# Tuning a minibinder against the archaeal protein Mpt1_c12220

Target, UPF0201 protein Mpt1_c12220: MVSVQITCPVYPSEDPEKVKDAILNIFPGASLETDDRWIRGEADTDKFYKLIRKQKILDSTRSMMFKGARGGRITLHLNKQVAVVGKISFTEPRTILGTITVTIECDDPEVLIDSIAPRTVDGEEV

Starting binder, 83 residues: SAEMRRELAEIQALADEIERMLDSGDADLAEIKRKLYELRQRLESFAFRADELDDKALDDAIIALFKRLEAFTGRYHEMEAQQ

The target's site centers on a helical patch of Q81, V82, V84 and V85, with lysines K18, K54 and K87 around it and loop residues including N79, S89, I96 and L97 alongside. The binder meets it with its second and third helices. Every structure and binding effect here is computed, not measured. Each step starts from the baseline, the best design so far.

## Step 1: E44A

Binder E44, on helix 2, forms a salt bridge with target K18 and packs against V84 and V85. E44A is predicted to weaken binding sharply, and the complex no longer models reliably. Alanine probably gives up too much, having neither the charge nor the reach. The starting design remains the baseline.

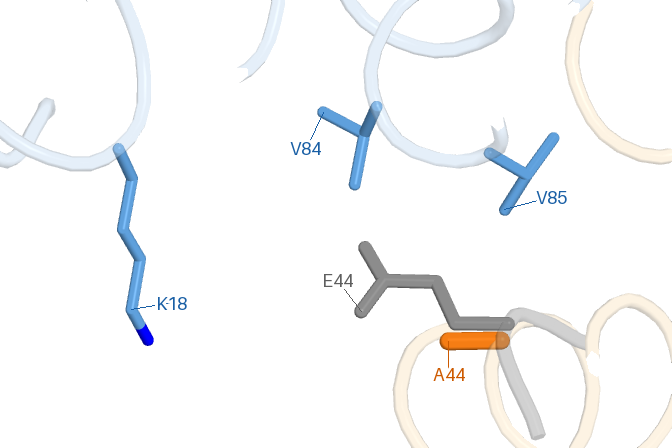
E44A beside target K18, V84 and V85, with the old side chain gray, the new one orange and target residues blue. Dashes in these pictures mark polar contacts in a single prediction; the discussion ignores those that don't recur across predictions.

## Step 2: E70K

Binder E70, on helix 3, hydrogen-bonds to target N79. The computed effect of E70K is strongly unfavorable, so it is dropped. There is no dependable pose to inspect, but a positive charge may sit poorly beside this uncharged stretch of the target.

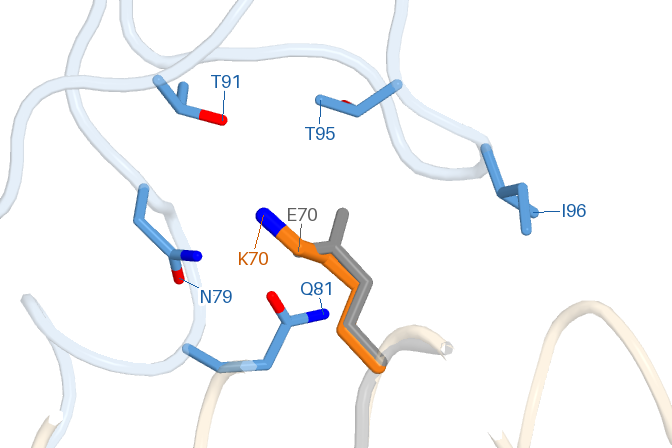
E70K, overlaid on the baseline pose, near target N79, Q81 and I96.

## Step 3: R40E/E44Y/E70T

Binder R40 lies near the like-charged target K18, while E44 pairs with that lysine and E70 bonds to N79. Once R40E/E44Y/E70T is introduced, the modelled interaction weakens, and the set is discarded. The binder's placement becomes uncertain. An acid at 40 apparently cannot offset the other changes, though their effects are inseparable.

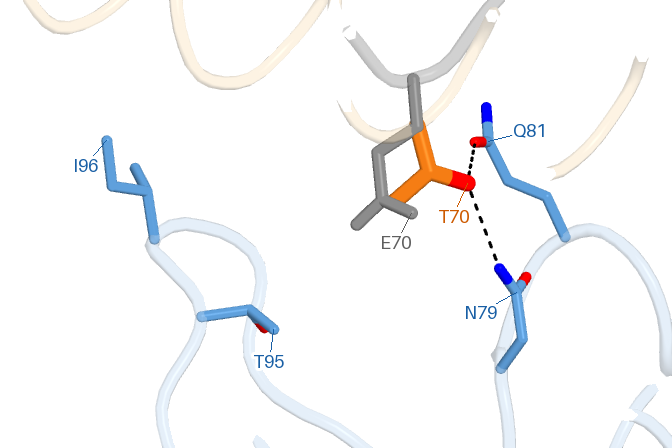
E70T near target N79, Q81, T95 and I96.

## Step 4: D59L/K67R/E70R

Along binder helix 3, D59 packs and forms a salt bridge with target K87, K67 grazes N79, S89 and F90, and E70 bonds to N79. D59L/K67R/E70R greatly weakens predicted binding and is not kept. No trustworthy pose emerges. Removing the K87 partner and putting another base at 70 are both plausible causes.

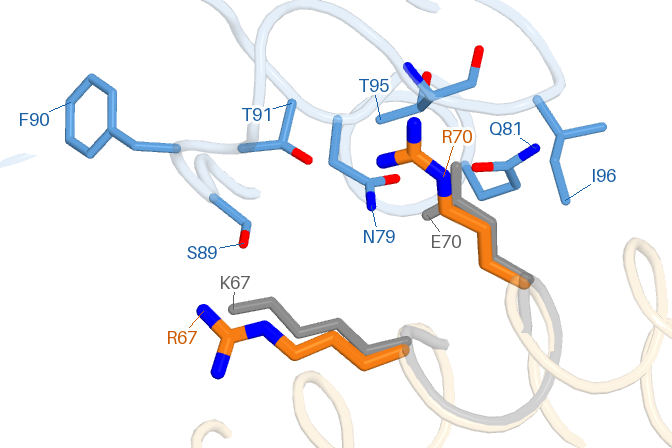
K67R and E70R, overlaid on the baseline pose, near target N79, S89, F90 and I96.

## Step 5: K33E/D54E/D59S

Binder K33 has no steady target contact, loop residue D54 brushes target K54, and D59 pairs with target K87. K33E/D54E/D59S comes out unfavorable in the prediction, leaving the baseline unchanged. With the pose unresolved, I can only suspect the missing charge at 59.

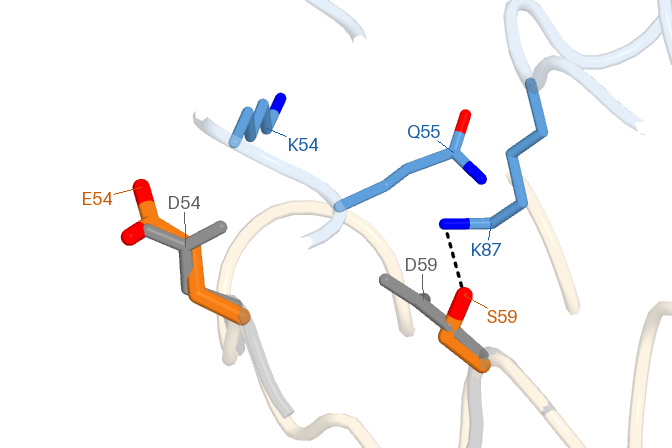
D54E and D59S near target K54, Q55 and K87.

## Step 6: E44R

This substitution reverses the charge of binder E44, the partner of target K18. With E44R in place, the predicted interaction weakens drastically, and glutamate stays. The model finds no convincing arrangement, presumably because attraction to the lysine has become repulsion.

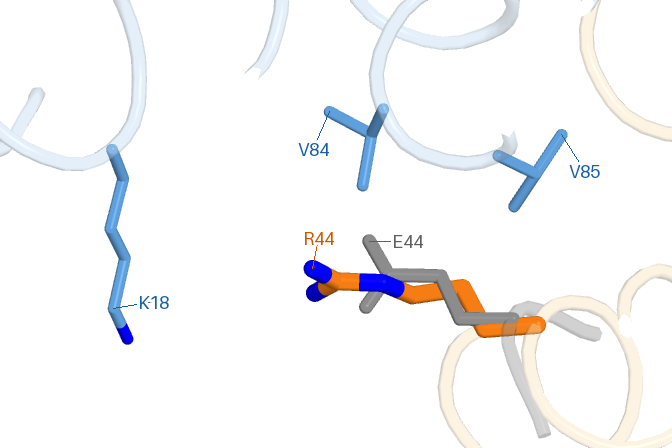
E44R beside target K18, V84 and V85.

## Step 7: K67Y

Binder K67 only skims target N79, S89 and F90. K67Y is predicted to improve binding greatly and becomes the baseline. The tyrosine packs against N79 and S89 and hydrogen-bonds to S89 and the F90 backbone, while binder R40 gains a hydrogen bond to target Q81. A rigid ring tipped with a hydroxyl seems to suit this loop, supplying both a packing surface and a polar anchor.

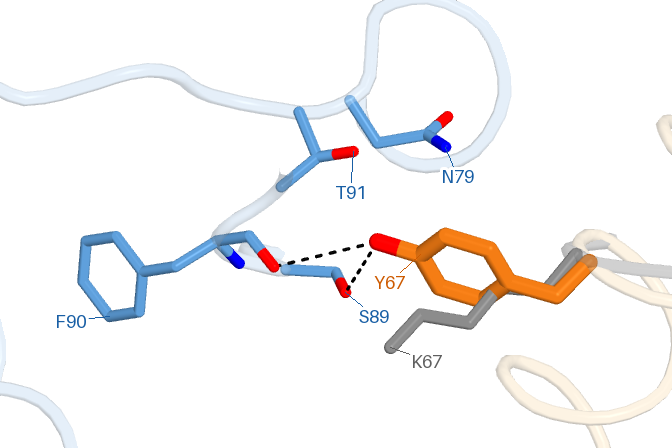
K67Y beside target N79, S89, F90 and T91.

## Step 8: F48D/Y67W

Binder F48 rests on target V85, and Y67 holds the loop around S89. The computed effect of F48D/Y67W is strongly unfavorable, and neither substitution is retained. D48 hardly reaches V85. W67 packs on N79 and T91 and still bonds to S89, but loses the F90 backbone bond. That loss, or placing a charge near a valine, could be responsible.

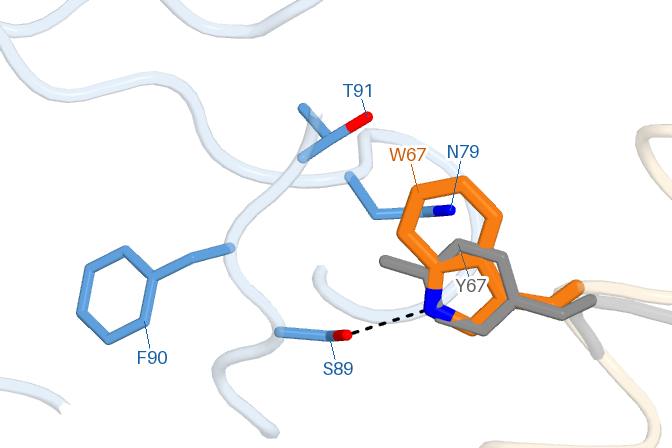
Y67W beside target N79, S89, F90 and T91.

## Step 9: A47G/E70L

Binder A47 packs on target V85, and E70 bonds to N79. Once A47G/E70L is introduced, the modelled interaction strengthens, and both join the baseline. L70 packs on target I96, as does binder T73, while G47 has little contact with V85. Binder E44 keeps V84 but leaves V85, and R40 loses its bond to Q81.

The N79 bond at 70 is evidently dispensable. Hydrophobic contact with I96 is the likeliest gain, though leucine is not tested alone.

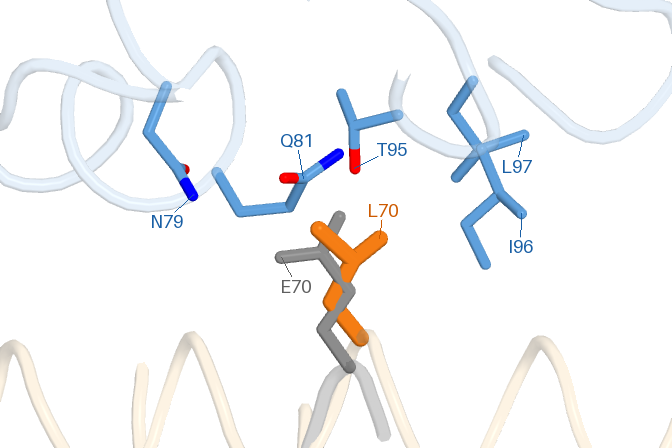
E70L near target N79, Q81, I96 and L97.

## Step 10: E44I/D51Y

Binder E44 pairs with target K18 and packs on V84. Binder D51 forms salt bridges with target K54 and K87, plus a backbone hydrogen bond with K54. E44I/D51Y markedly weakens predicted binding and is set aside. No reliable pose survives, probably because hydrophobic bulk cannot replace acids facing lysines.

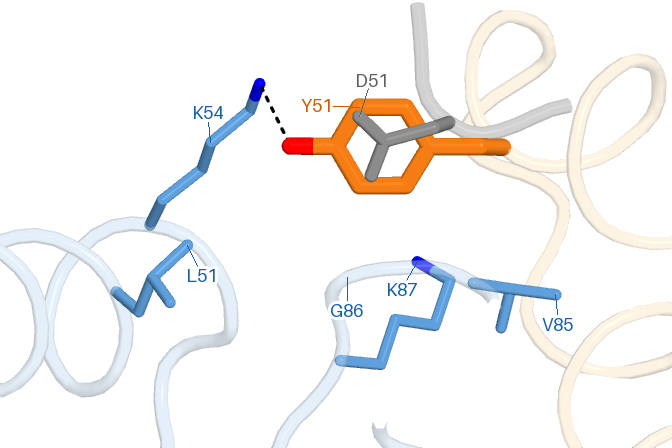
D51Y near target K54, V85 and K87.

## Step 11: G47L/F66N

Binder G47 sits at the fringe of target V85, while F66 covers Q81, V82 and V85. G47L/F66N is computed to be highly unfavorable, so the baseline stands. The docking becomes uncertain. Asparagine likely covers the valines poorly, and leucine may crowd a spot that accepts alanine or glycine.

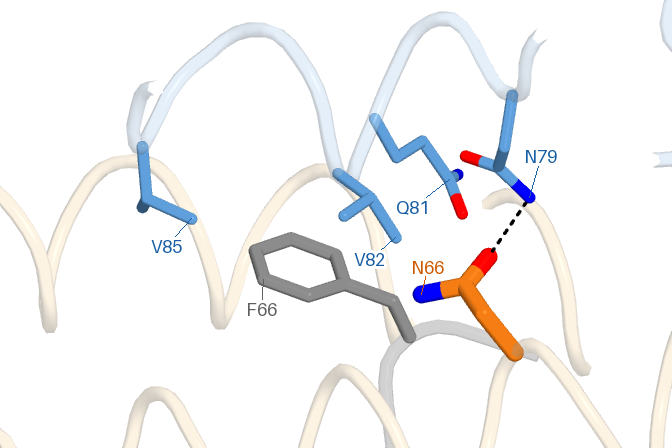
F66N near target N79, Q81, V82 and V85.

## Step 12: Y37D/A71N/H77W

Binder Y37, on helix 2, and A71 and H77, on helix 3, make no steady target contacts. With Y37D/A71N/H77W, the predicted interaction strengthens, and all three are carried forward. W77 packs on target I96 and L97, while D37 and N71 stay out of contact. The large indole probably extends the hydrophobic interface, although its contribution is not isolated.

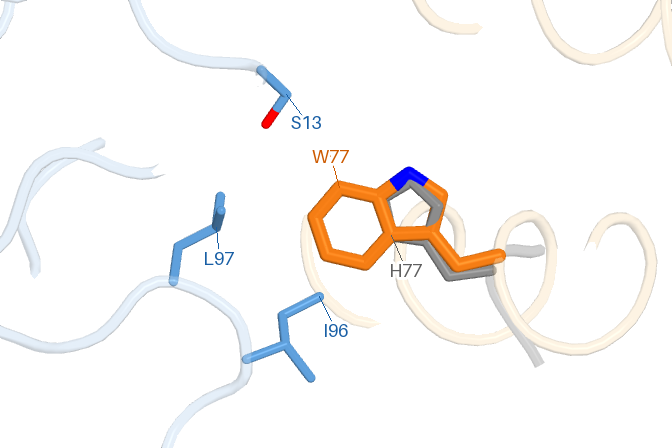
H77W near target S13, I96 and L97.

## Step 13: R40Q

Binder R40 still lies close to target K18, positive beside positive. R40Q is predicted to weaken binding, so arginine stays. Glutamine only brushes K18 and Q81. Removing a like charge might have seemed helpful, and the contacts do not explain the loss.

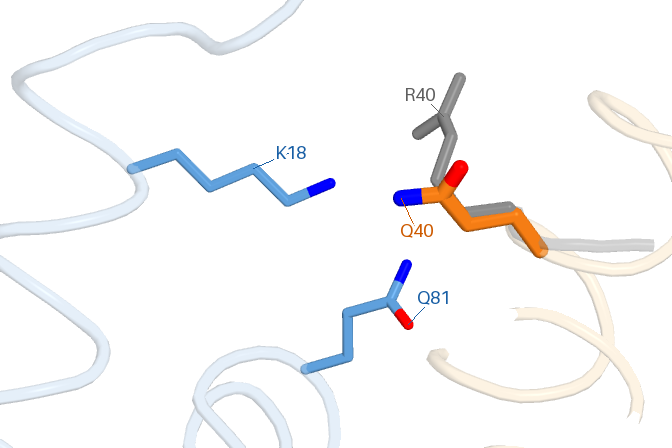
R40Q near target K18 and Q81.

## Step 14: Q41D/L69W

Neither binder Q41 nor L69 steadily touches the target. Q41D/L69W has essentially no computed effect and is not adopted. W69 packs on target Q81 and L97, and binder L70 gains Q81, while D41 makes no lasting contact. Extra packing does not guarantee a better prediction, and why it fails to help here is unclear.

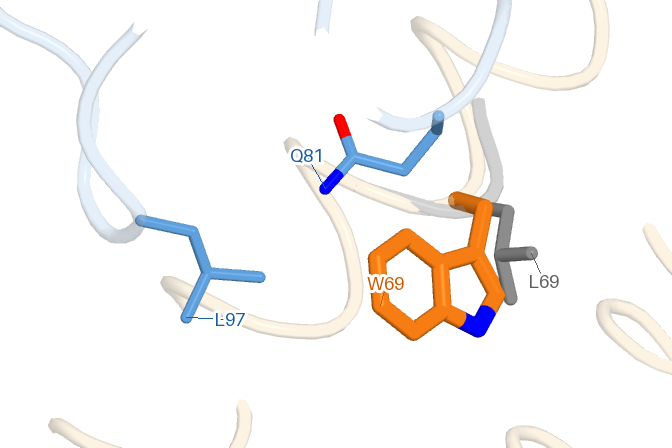
L69W near target Q81 and L97.

## Step 15: D59Y

Binder D59 packs against target K87 and balances its charge. Once D59Y is introduced, the modelled interaction weakens severely, and aspartate is retained. No credible pose remains. Together with the leucine and serine variants, this lone substitution suggests that the negative charge matters, though the ring's bulk may also hurt.

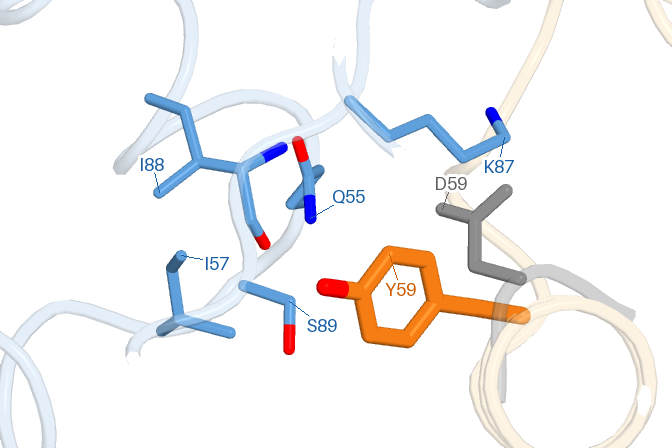
D59Y, overlaid on the baseline pose, near target Q55, I57 and K87.

## Step 16: Q82R

Binder Q82, at the end of helix 3, has no steady target contact. Q82R leaves predicted binding about the same and is not taken up. Arginine also stays clear of the target, which probably explains the indifference.

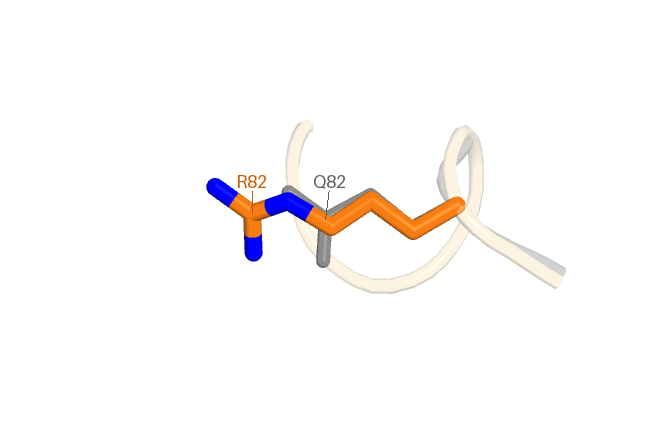
Q82R, with no target residue close enough to be drawn.

## Step 17: E44D/G74P

Binder E44 contacts target K18 and V84, while G74, within helix 3, grazes I96. The computed effect of E44D/G74P is strongly unfavorable, and the baseline holds. The pose cannot be assigned with confidence. Aspartate keeps the charge but may be too short, and proline may distort the helix; either could suffice.

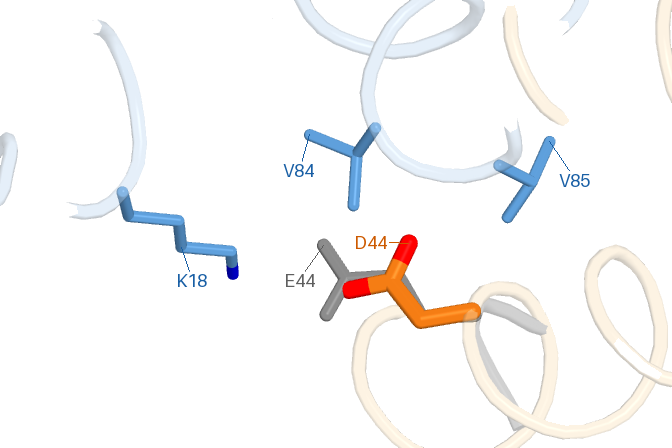
E44D, overlaid on the baseline pose, beside target K18, V84 and V85.

## The resulting design

The best design comes from step 12 and carries Y37D/A47G/K67Y/E70L/A71N/H77W. It is predicted to bind far better than the start, with a confidently modelled interface.

Final binder: SAEMRRELAEIQALADEIERMLDSGDADLAEIKRKLDELRQRLESFGFRADELDDKALDDAIIALFYRLLNFTGRYWEMEAQQ

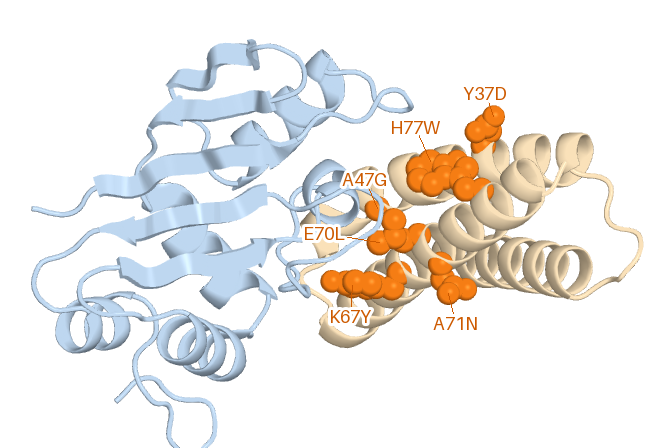
The final complex, with the target pale blue, the binder pale orange and side chains that differ from the start as orange spheres.

## What this target wants

The predictions favor acids facing the target's lysines: binder E44 at K18, and D51 and D59 at K87, with D54 pairing with target K54 in the final model. The evidence is firmest for E44 and D59, where lone substitutions are very costly.

They also favor hydrophobic cover, with binder I63 and F66 on the target's valine patch and L70, T73 and W77 around I96 and L97, though this rests on modelled contacts and combined substitutions. The clearest individual gain is tyrosine at binder 67, which packs against the target's S89 loop and hydrogen-bonds to it.

The predictions argue against neutralizing or reversing the lysine-facing acids, placing a base at binder 70, or trading R40 for glutamine. More tentatively, they discourage small polar residues at 48 and 66, bulk at 47, and proline within helix 3.